Binder variants against an actinomycete MaoC-like protein

A methionine on one of the target's helices anchors this site, touched by both a strand and a helix of the starting 80-residue minibinder. The target is a MaoC-like domain-containing protein from Actinomycetes.

Target sequence: MRLEAPTITRETLAAFAAASGDGNPVHLDPEAARAAGQPDVFAHGMLSMAWLGRLVTSAFPQARLAGLTVRFTAVTPLGAEPVFTLERVDETSVCLRGELADGTVTVVGRATLHV

Starting binder: MKKKVVDAVQDGDGNAKINIREAKKKESPAELSKVEKEEDEKGKIRARVIVPEEYSVDMIIAFLALMNADPEKIKKLLEQ

In silico complex, binder last:
Amino acid sequence: MRLEAPTITRETLAAFAAASGDGNPVHLDPEAARAAGQPDVFAHGMLSMAWLGRLVTSAFPQARLAGLTVRFTAVTPLGAEPVFTLERVDETSVCLRGELADGTVTVVGRATLHV
Amino acid sequence: MKKKVVDAVQDGDGNAKINIREAKKKESPAELSKVEKEEDEKGKIRARVIVPEEYSVDMIIAFLALMNADPEKIKKLLEQ
């Protein structure tokens, strides 16, 4: 199962910051991002985790979701078009992955499901 | 009204985890979107949020970012 997220724009990041309350300036202010070693603002890791949550609940009833564990493995840059994928491991678990168009893996994870 | 207890952990190494379960009868009554958050000396964040059963998981995850999420804005953002 696959989910293509919208292109990451400054508007996307501003909307997520406002909606989530995570206003860390590295996601909103290019000078803050450069001070942190990045060329420009970049996406919140939690935005990717939220997309993975949606992917899981598109495949399974939400009431079945018991847990979601992720590791962020690369920055999701401005202008990215991330793609998230889900693969079943067994009756109660799935593997999750987020990738950029160039093949960079930005997040890996696993969801656990109630029976 | 049924409620979920969501326990979250984020660390400084790029790991994040949530666990979701039904609230037990003996647990304190809680208002919608009540949030408890702690951060230790290494920047590890632990949080617990109690939400109505009907909240979508993507809204729950956004709540956990800094625990000040607006559910309607999150829903609109993620439905595009």

The binder's second strand pairs with the target strand running from A66 to F72. Its first helix lies against the target's M49, A50 and R54, and its second reaches the target's A15, F16 and A19. All structures and binding changes here are computed predictions, not experimental observations.

The first variant, I to W at position 18, ranks lower than the start. In the binder's second strand, I18 rests against target M49 and L68 and shares a backbone hydrogen bond with L68. Tryptophan keeps all of this and reaches target M46, and contacts also form elsewhere, so the contacts do not explain the loss. The large ring may fit with some strain.

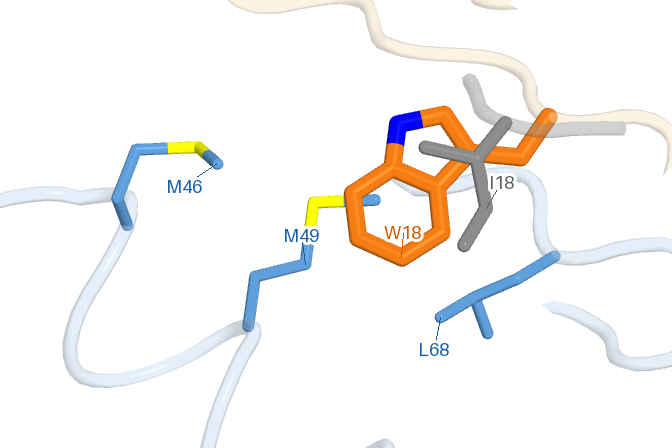
I to W at position 18, with the old side chain gray, the new one orange, and target M46, M49 and L68 blue. In every panel, a dashed line is a polar contact in that particular model; a bond that most other predictions lack is treated as absent in the text.

Changing I to Y at position 18 gives a large predicted loss. The binder can no longer be placed reliably, so there are no new contacts to compare. A rigid ring with a polar hydroxyl may suit the nonpolar patch at target M49 and L68 poorly. I18 stays.

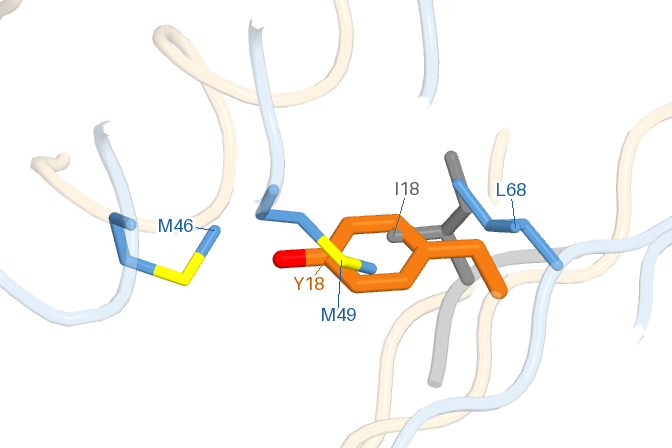
I to Y at position 18, beside target M46, M49 and L68.

Together, S to K at position 56 and L to F at position 77 are computed to be favorable. Loop residue 56 only grazes target Q62, before and after. In the second helix, F77 keeps leucine's contacts with target A15 and F16 and extends to T12 and L47. Wider nonpolar coverage is a plausible cause, though neither substitution is tested alone. Both enter the working design.

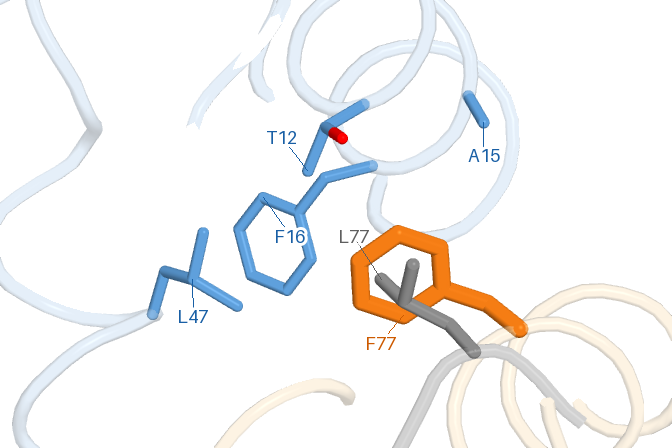
L to F at position 77, with target T12, A15, F16 and L47.

A to L at position 16 is predicted to destabilize the complex. This strand residue retains its contact with target M49 and its backbone bond to V70, and now presses on M46 and V70. However, binder Q10, I61 and A62 lose their contacts with target M46, A50 and F16, respectively. Leucine seems to gain its place at its neighbors' expense, and alanine is kept.

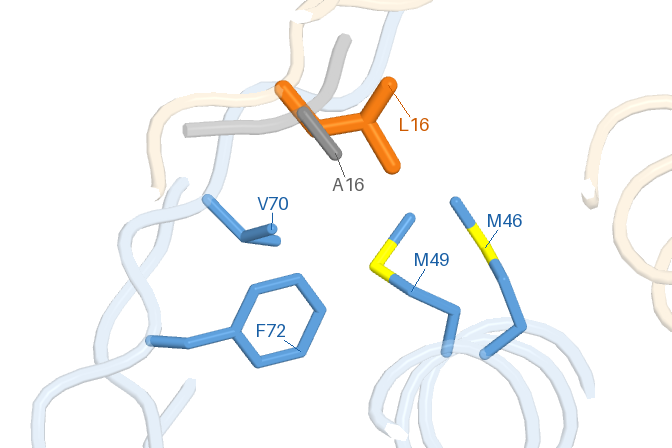
A to L at position 16, near target M46, M49, V70 and F72.

The variant combining K to N at position 56 with A to K at position 69 ranks lower than the working design. Residue 56 remains at the fringe of target Q62. The binder's A69 sits against target S20, whereas lysine finds no lasting partner. Losing that small loop contact may matter, but the effects cannot be separated, and both substitutions are dropped.

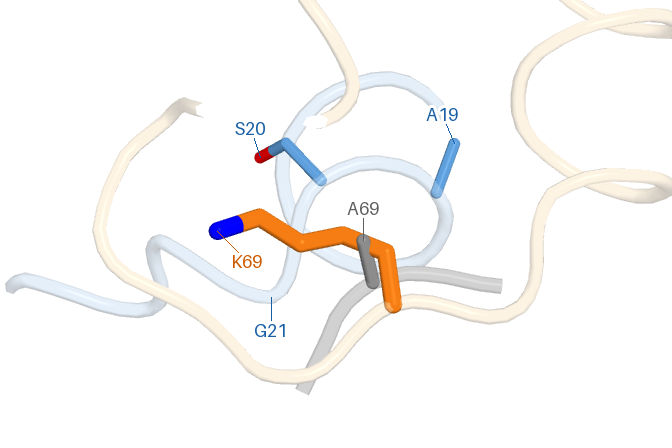
A to K at position 69, alongside target A19, S20 and G21.

A to L at position 69 leaves the ranking about level. Leucine touches target S20 as alanine does, so a larger side chain appears tolerable here without adding anything. The working design retains A69.

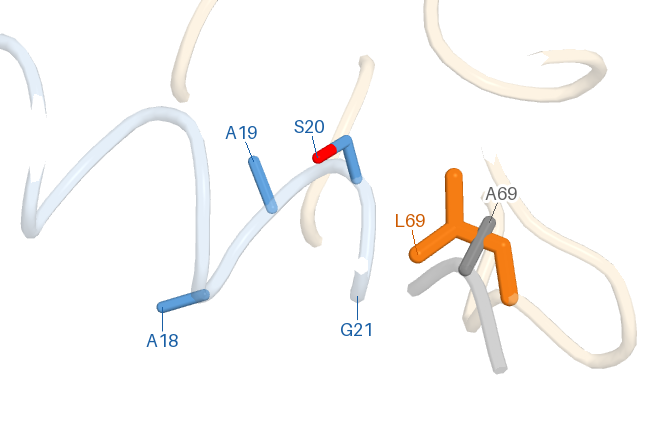
A to L at position 69, with target A18, A19, S20 and G21.

With D to E at position 58, predicted binding hardly moves. From the first helix, either acid lies against target A50 and R54 and forms a salt bridge with R54. The flexible arginine can presumably meet the charge at either length. D58 stays.

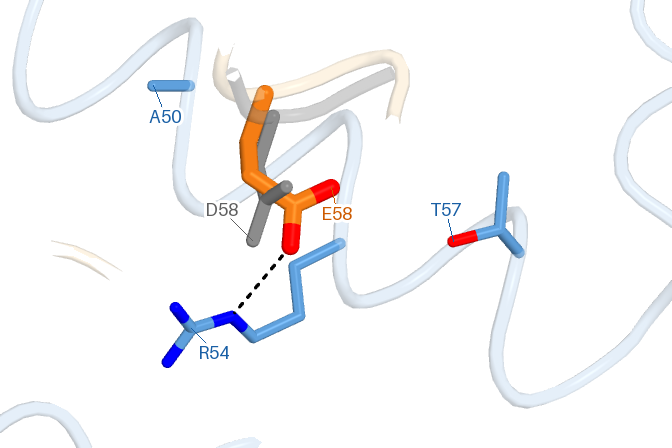
D to E at position 58, beside target A50, R54 and T57.

K to L at position 56 is expected to hurt binding. Leucine makes fuller contact with target Q62, while binder I20 gains target A66 and binder L78 gains target A50. In exchange, binder Y55 loses its backbone hydrogen bond to Q62, and binder A16 and V57 part from target M49 and L65, respectively. The rearrangement apparently costs more than it returns, and lysine is kept.

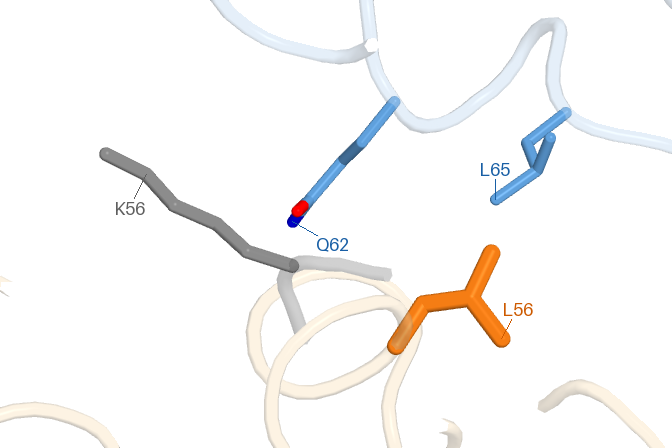
K to L at position 56, with the old binder laid onto the new pose near target Q62 and L65.

Pairing A to T at position 16 with N to W at position 19 is computed to be unfavorable. Threonine preserves alanine's contact with target M49 and the backbone bond to V70. Residue 19, on the same strand, only skims target A66 and G67 in either form. These contacts explain neither the loss nor which substitution causes it. Neither is carried forward.

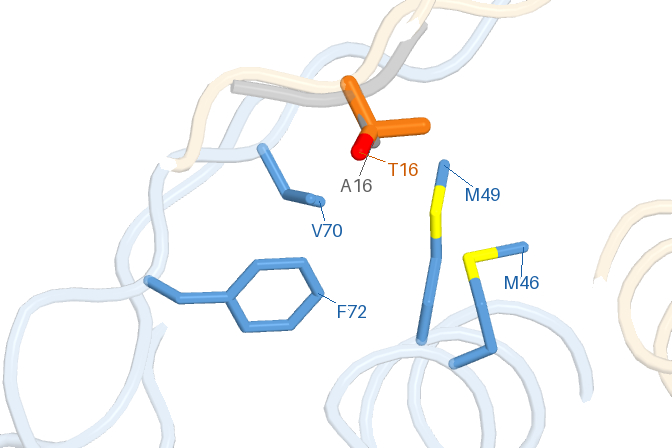
A to T at position 16, with target M46, M49, V70 and F72.

E to N at position 54 is predicted to be neutral. Both side chains scarcely reach target Q62 from the loop, which suggests that the charge here matters little. E54 remains.

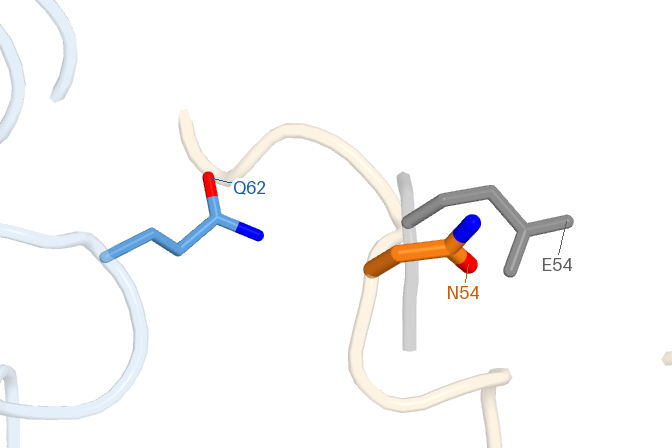
E to N at position 54, next to target Q62.

L to G at position 66 brings a large predicted gain. Leucine leans on target S20 from the loop after the first helix, while glycine makes a backbone-to-backbone hydrogen bond with it. Binder M67 gains a similar bond to target G21, although binder V57 and I74 stop packing against target Q62 and S20, respectively. Glycine allows backbone angles that other residues resist, and probably lets the two loops approach closely enough to pair. G66 joins the working design.

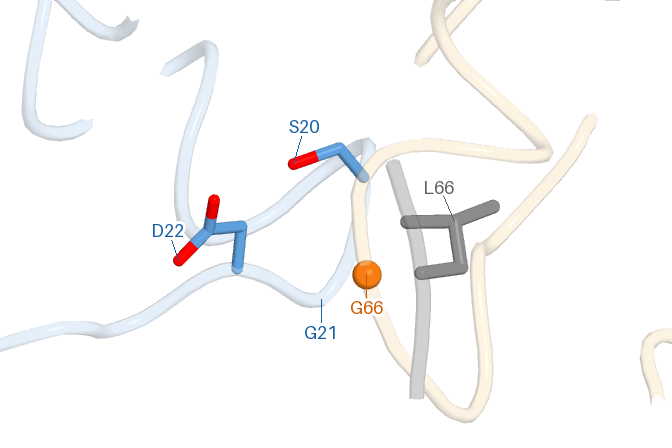
L to G at position 66, beside target S20, G21 and D22.

The variant with F to M at position 63 ranks higher than this new working design. Either residue, in the first helix, has only marginal contact with target S20, so the interface offers no direct explanation. Flexible methionine may sit more easily within the binder itself. M63 is carried forward.

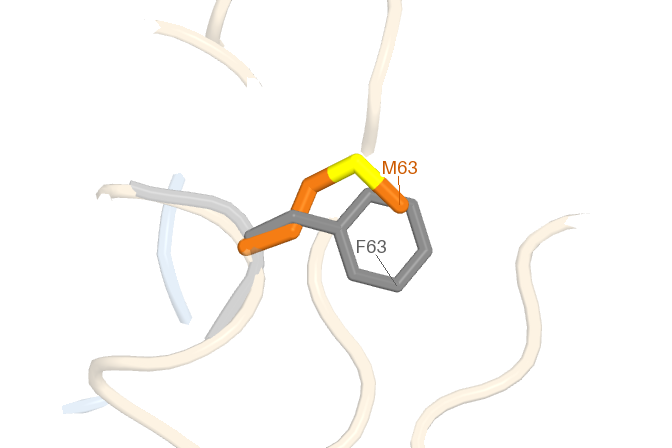
F to M at position 63, with no target residue close enough to draw.

I to V at position 18 makes little computed difference. The shorter valine keeps target M49 and the backbone bond to L68 but gives up packing against L68, and binder A16 loses M49. Meanwhile, binder E53 gains a backbone hydrogen bond to target Q62, and V57 settles against Q62 again. These shifts may cancel, and I18 is retained.

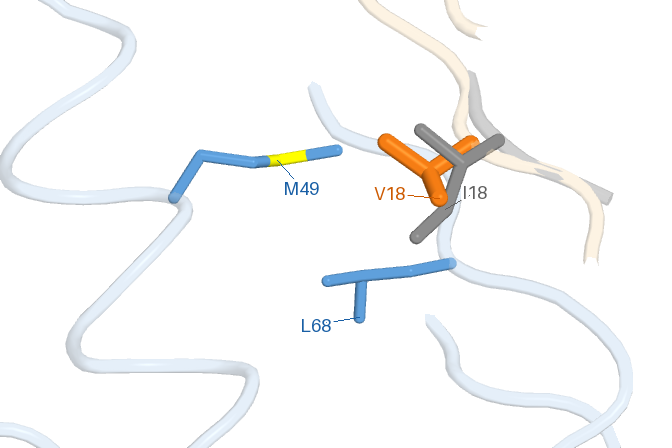
I to V at position 18, with target M49 and L68.

After I to T at position 74, the ranking is essentially unchanged. Isoleucine in the second helix rests on target A19, whereas threonine hydrogen-bonds to that residue's backbone. Binder V57 also regains its packing with target Q62. A polar contact can apparently stand in for a nonpolar one here, but the working design keeps I74.

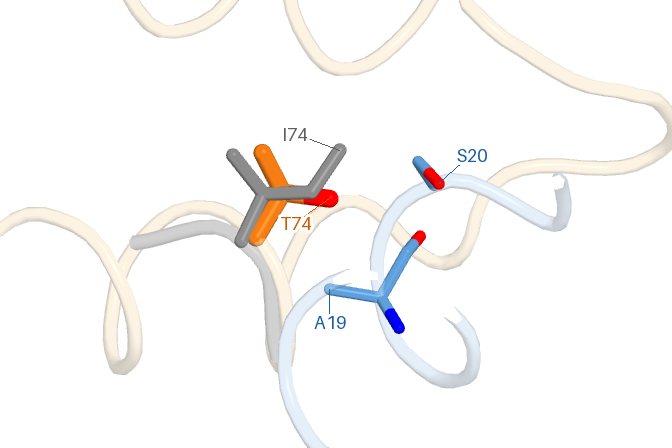
I to T at position 74, near target A19 and S20.

I to L at position 18 is expected neither to help nor to hurt. Leucine reproduces the contacts with target M49 and L68, including the backbone bond. Aliphatic character and moderate size seem to count for more than the exact branching. Isoleucine stays.

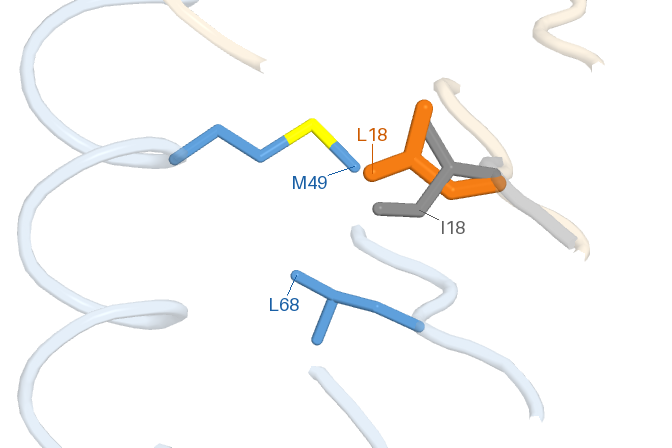
I to L at position 18, beside target M49 and L68.

A to I at position 16 ranks alongside the working design. Isoleucine keeps target M49 and the backbone bond to V70, and adds M46 and F72. Binder Q10 loses M46, and binder D13 and N15 lose their hydrogen bonds to target R71, with N15 now resting against it. Added nonpolar contact may offset those losses, so bulk can fit here, at least in this version of the binder. A16 is kept.

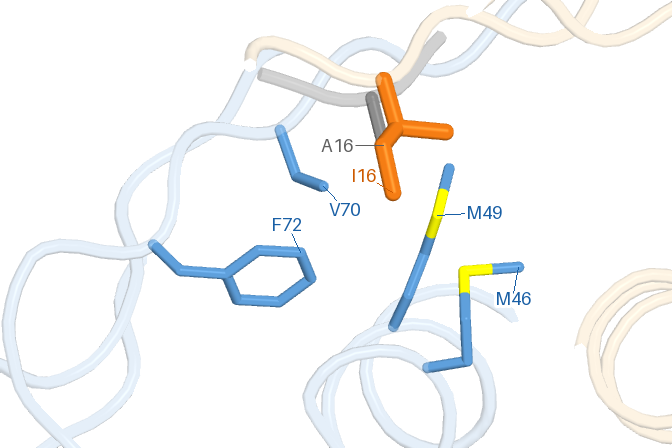
A to I at position 16, among target M46, M49, V70 and F72.

K to H at position 56 yields no clear predicted change. Histidine, like lysine, merely brushes target Q62, consistent with a position at the rim of the interface. The substitution is not adopted.

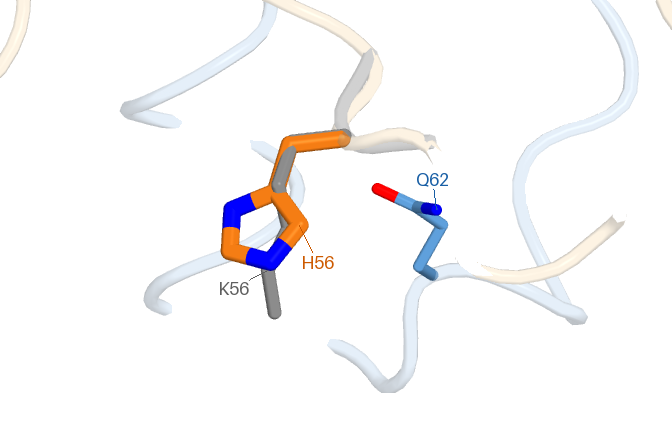
K to H at position 56, near target Q62.

The best design overall carries S to K at position 56, F to M at position 63, L to G at position 66 and L to F at position 77. It ranks far higher than the start, and its interface is predicted with confidence.

Final binder: MKKKVVDAVQDGDGNAKINIREAKKKESPAELSKVEKEEDEKGKIRARVIVPEEYKVDMIIAMLAGMNADPEKIKKFLEQ

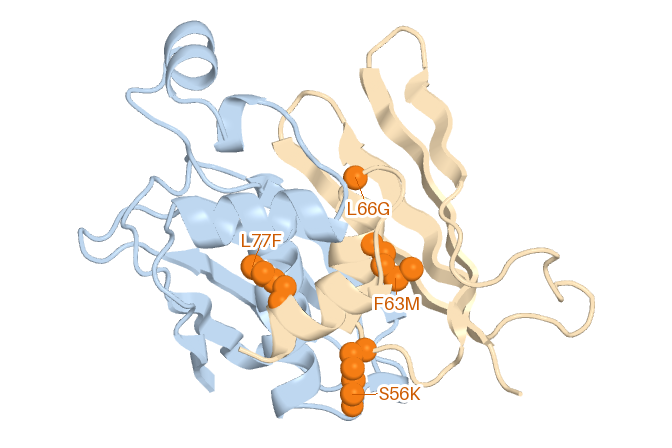
The final complex, with the target pale blue, the binder pale orange, and side chains that differ from the start as orange spheres.

The predictions favor a binder whose strand pairs, through the backbones of G14, A16, I18 and I20, with target F72, V70, L68 and A66. Position 18 suits a medium aliphatic side chain against target M49, with I, V and L ranking alike. Alanine suffices at position 16, where isoleucine is tolerated. In the first helix, V57, I61, A62 and A65 supply nonpolar contacts, though none is varied here, and either acid at position 58 pairs with target R54.

Beyond that core, the predictions favor glycine at position 66, which appears to bring the binder's backbone up to target S20 and G21, and methionine over phenylalanine at position 63. Phenylalanine at position 77, spanning target T12, A15, F16 and L47, is favored in combination with lysine at position 56. The choices to avoid are W or Y at position 18 and leucine at positions 16 or 56, where new contacts displace existing ones. Lysine at position 69 and threonine at position 16 are also suspect, although each is seen only alongside another substitution.